Reshaping an antibody against a Myxococcia CoA-binding protein

A glutamate projected from a loop of the target, offering both its backbone and its side chain for hydrogen bonding. Nearby lay a glycine, a proline and a scattering of arginines. This site, on a CoA-binding protein from Myxococcia (the sequence may be just one domain), was the target for an antibody Fv. All structures and outcomes here were computed, so every claim about binding is a prediction and none is a bench measurement.

Target sequence: MGLAVAPETAETSRVELPSHVADLLGRTRRQGTIVAVLGASNDRSKFGNIIVRDLVRKGFSVRPINPHASEVCGLPCHPTLAAAGRIHIADFVVPPEVSRRIVSDLKGSEADVLWFQPGSFDAEVVALARTKVPLVVAGPCIMVEAE

Starting heavy and light variable domains: VH: EVQLVQSGAEVKKPGASVKVSCKASGYTFDDYKMYWVRQAPGQGLEWIGEIILEVDVINFNEKFKSRATLTVDTSTSTAYLELSSLRSEDTAVYYCARGVTEPYWGQGTLVTVSS VL: DIQMTQSPSSLSASVGDRVTITCKASQNVYSDLAWFQQKPGKAPKGLIYSASTLQSGVPSRFSGSGSGTDFTLTISSLQPEDFATYYCQQYRNKPWTFGQGTKVEIK

Structure prediction before any mutation:
């Protein structure tokens, strides 16, 4: 019940989200919902940029994560998830091997939800993530799910 | 070289409006948000609000929300702060600024509100 | 709104002294805290962001520490150019808020 996984190739399909995750994305809640974007970028062609812009436009409190930038889209950028503080949703926009390294180092208190964008996970990453937090979303695009 | 150049000092009467400009150069204007801070004589700093240029999101300190307008002209890379219904306590130096982790500030614009 | 309280409001020190300024937030701001220096008639200048990360070009005698609600700016050996007013600023929650300032004066 705390896991939503779509096939890695089914990224355009909507997936039924756990109720707490759906609540975090709700239009009246989202200004209080803190979303970290791991793999945030100032390159406008990359999903790490597109997702940051989209979530800010939709009213979320966005924390970009990139060890090589101090700001992304005018927002303060943090080098690691831990440095960003307490997060509701950690949205992974990095290759699976990077996701695995980050997840392996988590204590489990950093975020309520680990959310893996298409291309950011494999079965090993999802299995590891489930050992860290009760709420894992893998496959759906957060921009699609957060209308 | 990032530069923020603001318009000159203004003297206004209570009840009037003022519009301060901030012309940016040396970076891609749309990639960074612009924010405004004021400082009354001998006082500390007060955040007024921000405009996130990429997505046209504007956030205000509630204190100013009913009287302040933030706009931009992307063709001239210029940001504007307009403050209406001026009071004597609005006398301050008004700064535009870009960024927190690598901040660049304009030189400041003194706005004096007196009868 | 998150209130930022600096201590002391002012201090007098001699060149070479170690100077410590504290900043207390009314709520947890994690490490989303910056320090600024301001000289009379000038715009503020950034010194530190993320509580402890030194801005490019800022001398290594400046350092920042702390997290959560309690933060410290330290000048390890005060220089003549360091006589100024110092402000902390939180950027965790909007509105962004500043401490009231700490004026560092020559003894």
């Amino acid at each position: 019940m705390g896991l939503a996984v779509a096939p890695e190739t089914a990224e355009t399909s909507r997936v039924e989200l756990p109720s707490h995750v759906a609540d975090l994305l709700g239009r009246t809640r989202r200004q209080g919902t803190i979303v970290a974007v791991l793999g945030a970028s100032n390159d406008r062609s990359k999903f790490g940029n597109i997702i940051v812009r989209d979530l800010v436009r939709k009213g979320f409190s966005v924390r970009p994560i990139n060890p090589h930038a101090s700001e992304v889209c005018g927002l303060p950028c943090h080098p690691t998830l831990a440095a960003a503080g307490r997060i509701h949703i950690a949205d992974f926009v990095v290759p699976p091997e990077v996701s695995r390294r980050i997840v392996s180092d988590l204590k489990g208190s950093e975020a309520d939800v680990l959310w893996f964008q298409p291309g950011s996970f494999d079965a090993e990453v999802v299995a590891l993530a489930r050992t860290k937090v009760p709420l894992v979303v893998a496959g759906p695009c957060i921009m699609v799910e957060a209308e | 070289e990032v530069q923020l150049v603001q318009s000159g000092a203004e003297v206004k009467k209570p009840g009037a409006s003022v519009k301060v400009s901030c012309k940016a150069s040396g970076y891609t204007f749309d990639d960074y948000k612009m924010y405004w801070v004021r400082q009354a004589p001998g006082q500390g700093l007060e955040w007024i609000g921000e405009i996130i240029l990429e997505v046209d999101v504007i956030n205000f300190n509630e204190k100013f929300k009913s009287r302040a307008t933030l706009t931009v002209d992307t063709s001239t890379s210029t940001a504007y702060l307009e403050l209406s219904s001026l009071r004597s306590e609005d006398t301050a130096v008004y700064y535009c600024a870009r960024g927190v982790t690598e901040p660049y500030w304009g030189q400041g614009t003194l706005v004096t509100v007196s009868s | 709104d998150i209130q930022m309280t600096q201590s002391p409001s002012s201090l007098s020190a001699s060149v070479g002294d170690r100077v410590t300024i504290t900043c207390k937030a009314s709520q947890n701001v994690y490490s989303d805290l910056a320090w600024f220096q301001q000289k009379p008639g000038k715009a503020p200048k950034g010194l530190i962001y993320s509580a402890s990360t030194l801005q490019s070009g800022v001398p290594s005698r400046f350092s920042g520490s702390g997290s959560g609600t309690d933060f410290t700016l330290t000048i390890s050996s005060l220089q003549p150019e360091d006589f100024a007013t110092y402000y902390c600023q939180q950027y965790r929650n909007k509105p962004w808020t500043f401490g009231q300032g700490t004026k560092v004066e020559i003894k």

Numbering runs sequentially along each chain. Antibody residues are marked heavy or light, and all others belong to the target. At the start, heavy CDR3 held that glutamate, Glu71, heavy CDR2 faced Arg44, Arg53 and Arg57, and the light chain reached Pro76, Gly85 and Arg86. Each variant was built on and compared with the template, the best design up to that point.

1. Light p.Tyr30His + p.Tyr91Phe ranked far worse. In the template, light Tyr30 in CDR1 lay against Gly85 and Arg86, and light Tyr91 in CDR3 rested on Pro76. Both replacements kept a ring, but histidine is smaller and more polar, and phenylalanine lacks the hydroxyl. The variant could not be placed reliably on the target, and the loss could not be assigned to either edit.

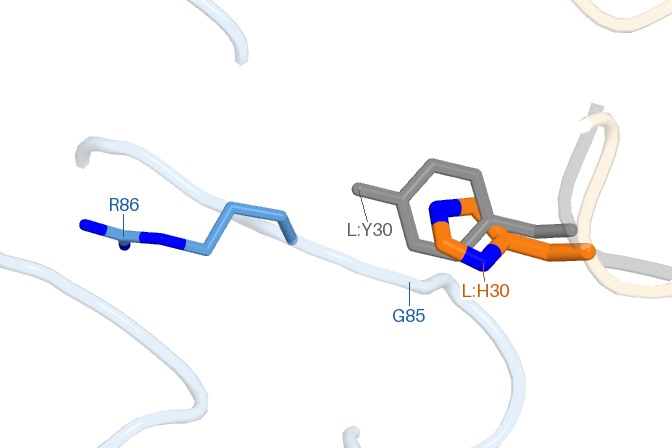
Light p.Tyr30His near Gly85 and Arg86, with the old side chain in gray, the new one in orange and target residues in blue. These views use one predicted model apiece and draw its polar contacts as dashes; the description keeps to bonds found in a majority of the models.

2. Heavy p.Gly99Pro + p.Thr101Tyr came out far behind in the prediction. Both positions sat in CDR3, where heavy Gly99 had grazed Glu71 and heavy Thr101 had hydrogen-bonded to Ser70 and Glu71. Proline restricts the backbone, and tyrosine carries its hydroxyl much farther out than threonine does. Either might have upset this close fit, but no dependable binding mode emerged to show how.

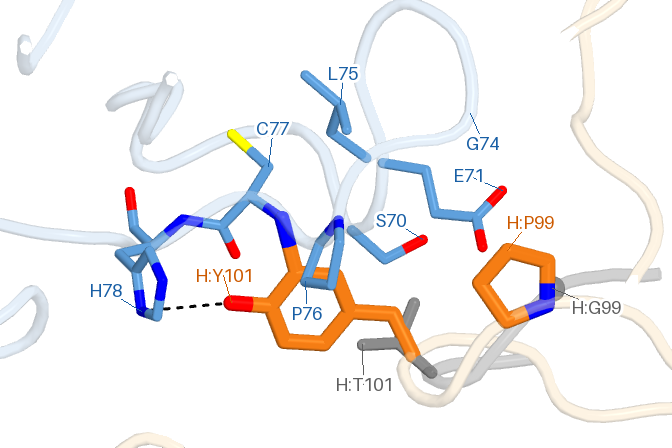
Heavy p.Gly99Pro + p.Thr101Tyr beside the target stretch that includes Ser70, Glu71 and Pro76.

3. With light p.Tyr30Glu, predicted binding was weaker. A negative charge beside Arg86 looked reasonable on paper, yet the complex became uncertain. Because this edit stood alone, it suggested that the broad tyrosine ring covering Gly85 and Arg86 was worth more than a possible salt bridge.

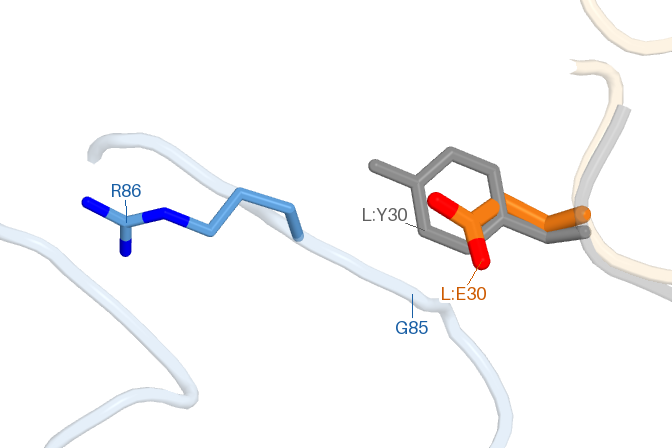
Light p.Tyr30Glu with Gly85 and Arg86.

4. Heavy p.Glu54Val + light p.Tyr91Gly ranked worse. Heavy Glu54 in CDR2 had lain along Arg44 and Arg53, forming a salt bridge with Arg44, and valine offered neither its charge nor its reach. Glycine removed the light-chain ring that met Pro76. With no trustworthy placement for the variant, either change could have been responsible.

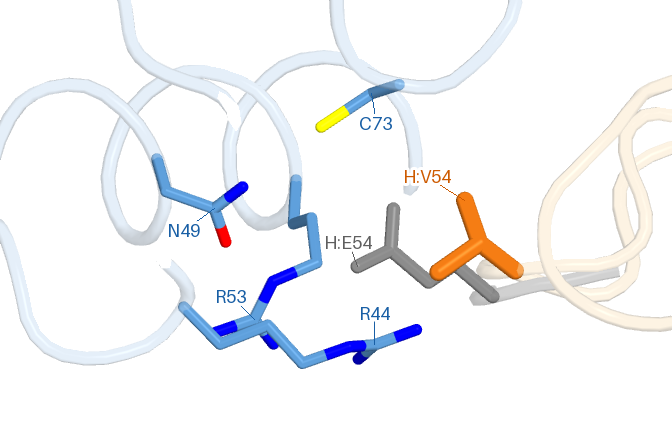
Heavy p.Glu54Val among Arg44, Asn49, Arg53 and Cys73.

5. Heavy p.Asp31Tyr was predicted to bind better. The aspartate in CDR1 had only brushed Arg44, whereas the tyrosine settled against it. An aromatic ring pairs well with arginine's long chain and flat, charged tip, and the fuller contact probably explained the gain. This variant became the template.

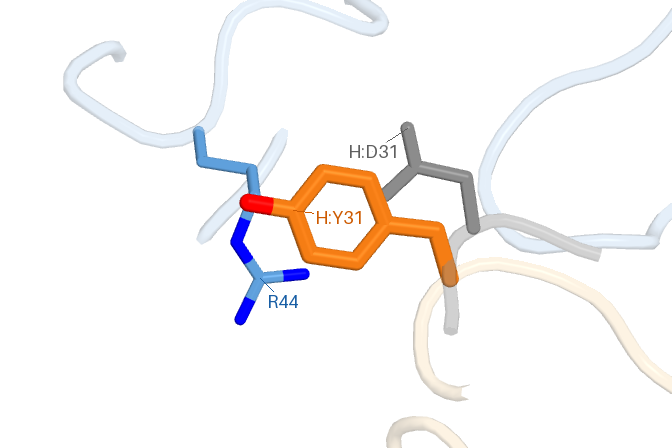
Heavy p.Asp31Tyr next to Arg44.

6. For heavy p.Val55Trp, predicted binding was much weaker. Heavy Val55 in CDR2 had nestled against Arg53 and Arg57, a helical turn apart. Tryptophan can stack well on arginine, but here the antibody no longer found a convincing position. The likeliest reading was that the large ring did not fit against the helix.

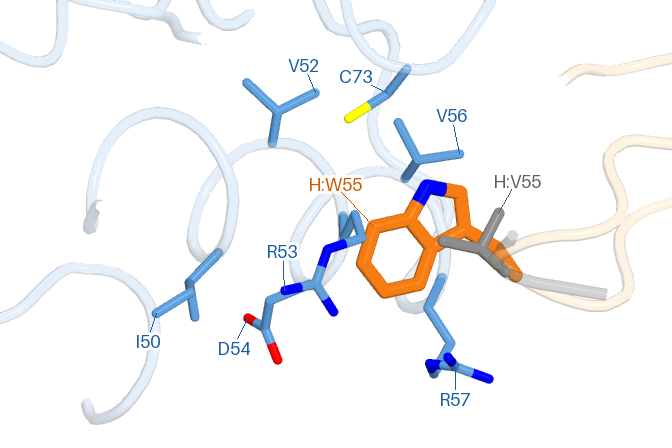
Heavy p.Val55Trp laid onto the earlier design's pose, near Arg53, Val56 and Arg57.

7. Heavy p.Val57Met + light p.Arg92Trp came out behind in the prediction. Heavy Met57 in CDR2 leaned on Val56, which valine had only skimmed. In CDR3, light Trp92 met Ile34, Arg63 and Arg86, removing the like-charge pairing of light Arg92 with Arg63 but also its hydrogen bond to the Ala84 backbone. Elsewhere, light Asp32 gained a salt bridge with Arg63, and heavy Thr101 lost its bond to Ser70. The lost hydrogen bonds may have outweighed the added contacts, though neither edit was tested alone.

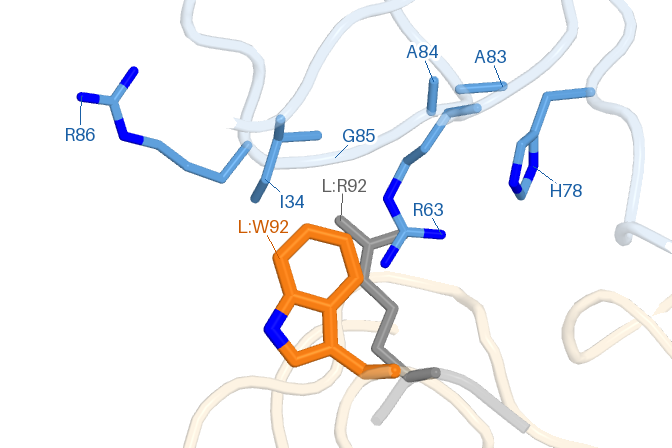
Light p.Arg92Trp with Ile34, Arg63, Ala84 and Arg86.

8. Heavy p.Tyr31Asn + p.Val57Ile was predicted to bind worse. Heavy Asn31 traded the ring's contact with Arg44 for a hydrogen bond to it, and its backbone bonded to that of Gly74. Heavy Ile57 stayed at the fringe, just reaching Val56. Losing the aromatic surface was a plausible cause, although the isoleucine could not be ruled out.

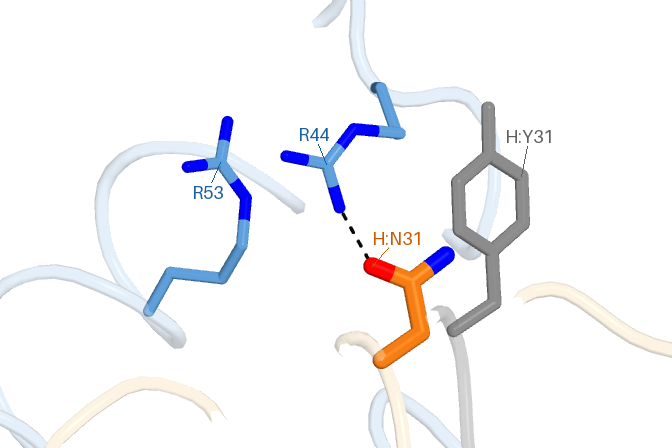
Heavy p.Tyr31Asn near Arg44 and Arg53.

9. Heavy p.Glu54Met + light p.Lys94Tyr ranked better and became the template. Heavy Met54 gave up the glutamate's salt bridges with Arg44 and Arg53, but stayed against Arg53 and reached Cys73, a good match for a flexible nonpolar chain. Heavy Asp30 took up a salt bridge with Arg44, while heavy Tyr31 shifted from Arg44 to Asn42 and made a backbone hydrogen bond with Gly74. Heavy Val55 slipped off Arg57. Light position 94 in CDR3 had no lasting target contact before or after, so the contacts pointed toward the methionine without isolating it.

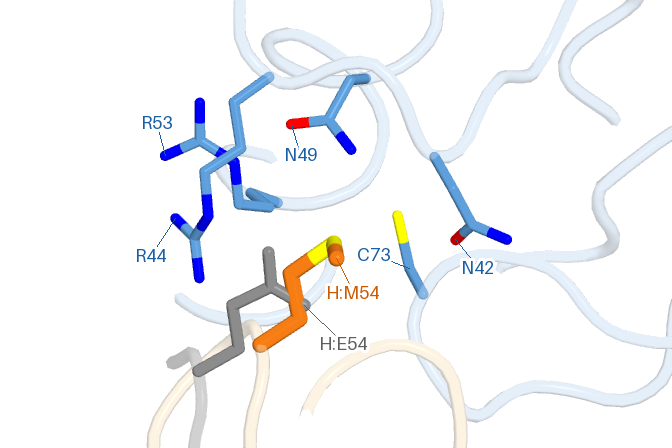
Heavy p.Glu54Met surrounded by Asn42, Arg44, Asn49, Arg53 and Cys73.

10. Predicted binding was stronger with heavy p.Leu53Ile. Neither side chain at this CDR2 position touched the target consistently, so direct contacts did not explain the result. Nearby heavy Val55 did regain Arg57, hinting that the branching of isoleucine close to the backbone adjusted the loop. The edit was carried forward.

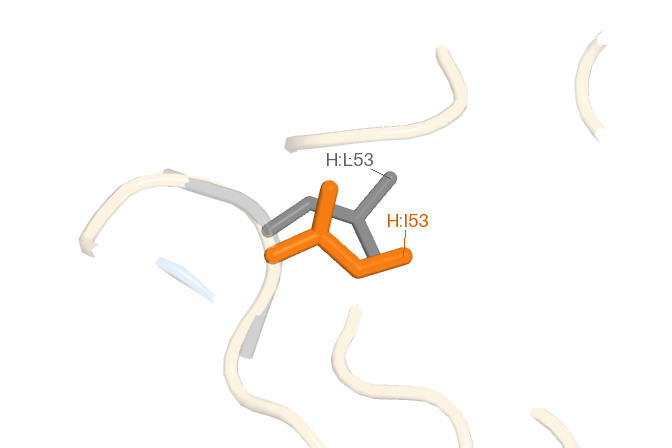
Heavy p.Leu53Ile, with no target residue close enough to be drawn.

11. Heavy p.Val100Thr ranked about level with the template and was not kept. Threonine is nearly the same shape as valine, and it preserved this CDR3 position's backbone hydrogen bond to Glu71 and its contact with Pro76. The hydroxyl found no new partner on the target, and heavy Val55 again lost Arg57.

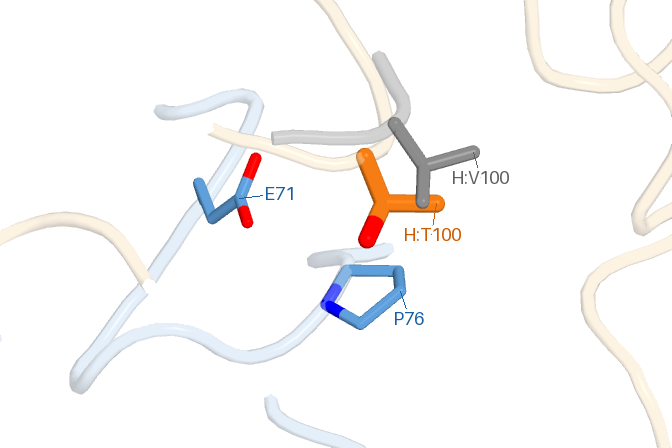
Heavy p.Val100Thr with Glu71 and Pro76.

12. Heavy p.Lys33Ser + p.Val100Thr fell far behind in the prediction. The antibody adopted a different pose: heavy Ser33 in CDR1 hydrogen-bonded to Ser45, whereas the lysine had lain on Gly74, and heavy Thr100 left Glu71 and Pro76 to bond with Asp43 and the Arg44 backbone. Two new hydroxyls may have favored this alternative, whose hydrogen bonds apparently did not make up for the original fit.

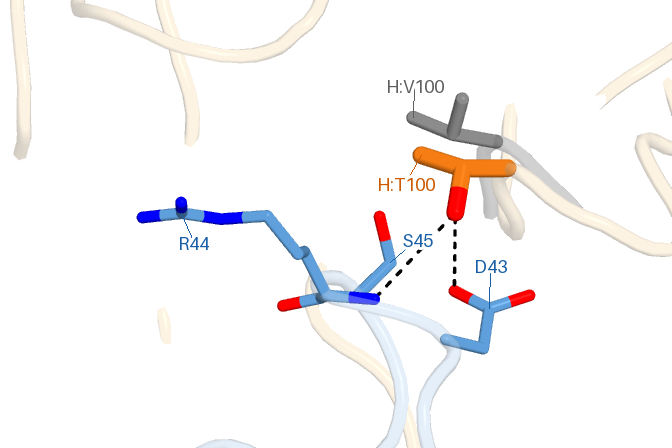
Heavy p.Val100Thr with Asp43, Arg44 and Ser45, the old binder laid onto the new pose.

13. Heavy p.Lys33Ser alone left predicted binding about the same, and the template stood. Serine still met Gly74, and heavy Ile52 closed in on it too, perhaps offsetting the lost hydrogen bonds from heavy Val100 to Glu71 and heavy Thr101 to Ser70. The previous variant's large drop therefore belonged to the combination, since each edit was tolerated separately.

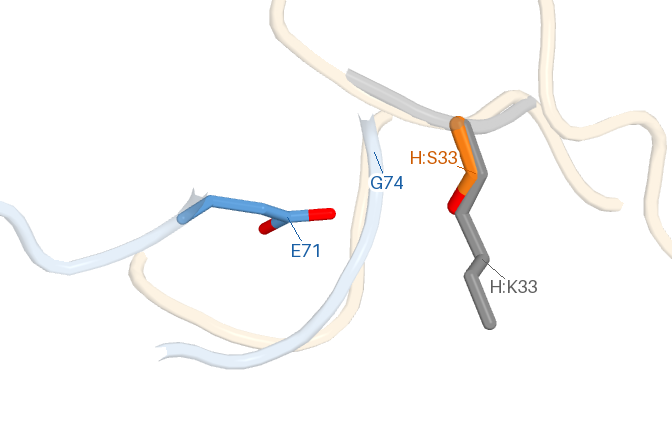
Heavy p.Lys33Ser near Glu71 and Gly74.

14. Heavy p.Lys33Ser + p.Ile52Leu came out ahead in the prediction. In CDR2, heavy Ile52 had only loosely approached Val56, Cys73, Gly74 and Leu75, whereas leucine sat firmly on Gly74 and Leu75. Heavy Ser33 kept its contact with Gly74, though heavy Thr101 lost a bond to Ser70. As serine alone had been neutral, the gain seemed to come from leucine's fit to this nonpolar patch, possibly using room freed by the lysine. Both edits entered the template.

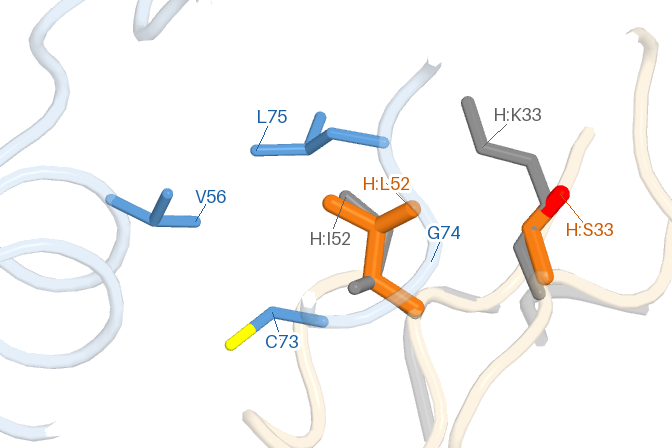
Heavy p.Lys33Ser + p.Ile52Leu facing Val56, Cys73, Gly74 and Leu75.

15. Heavy p.Asp30Arg + light p.Tyr91Arg was predicted to bind far worse. The first edit replaced the CDR1 salt-bridge partner of Arg44 with a like charge, and the second swapped the ring on Pro76 for another positive side chain. No reliable complex was obtained. Repulsion from this arginine-rich site was a reasonable suspect, as was the missing ring.

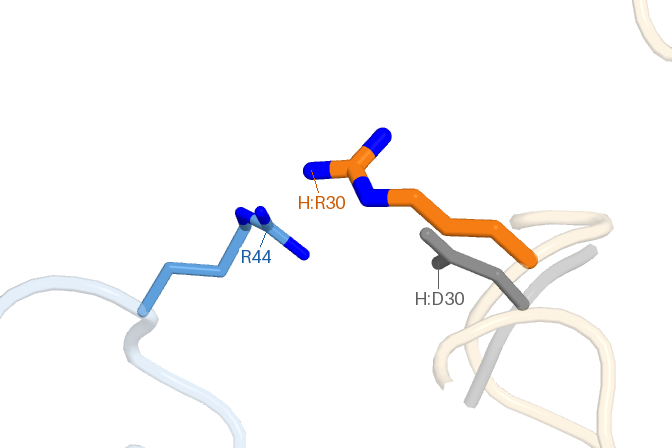
Heavy p.Asp30Arg beside Arg44.

The best design was variant 14, which ranked far better than the start. It carried heavy p.Asp31Tyr + p.Lys33Ser + p.Ile52Leu + p.Leu53Ile + p.Glu54Met and light p.Lys94Tyr, and its interface was predicted with confidence.

Final heavy and light variable domains: VH: EVQLVQSGAEVKKPGASVKVSCKASGYTFDYYSMYWVRQAPGQGLEWIGEILIMVDVINFNEKFKSRATLTVDTSTSTAYLELSSLRSEDTAVYYCARGVTEPYWGQGTLVTVSS VL: DIQMTQSPSSLSASVGDRVTITCKASQNVYSDLAWFQQKPGKAPKGLIYSASTLQSGVPSRFSGSGSGTDFTLTISSLQPEDFATYYCQQYRNYPWTFGQGTKVEIK

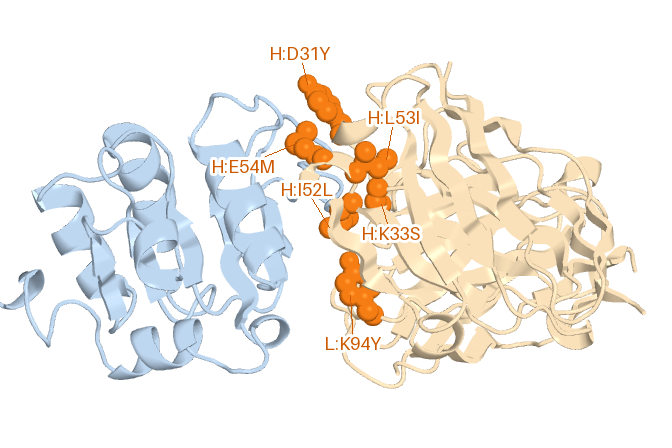
The final complex, with the target in pale blue, the antibody in pale orange and side chains that differ from the start as orange spheres.

For this target, the predictions favored a polar anchor flanked by snug nonpolar contacts. Heavy Val100 and Thr101 supplied the anchor, hydrogen-bonding to Glu71 while lying against Pro76. Heavy CDR2 did best with leucine at 52 over Gly74 and Leu75, isoleucine at 53, methionine at 54 reaching Cys73, and compact valines at 55 and 57 against the helix. Heavy CDR1 offered an acid at 30 for Arg44, an aromatic ring at 31 and a small serine at 33 alongside heavy Leu52. On the light chain, the favored design kept Tyr30 over Gly85 and Arg86, Tyr91 on Pro76, and Arg92 bonded to the target backbone despite nearby Arg63.

The predictions argued against a bulky ring at heavy 55, an acid at light 30, and heavy Ser33 together with heavy Thr100. Stiffening and enlarging heavy CDR3, adding arginines or replacing light Tyr91 also fared poorly, though these were only seen in paired edits. New hydrogen bonds or salt bridges did not ensure a better ranking, and the gains more often accompanied side chains whose shape suited the surface.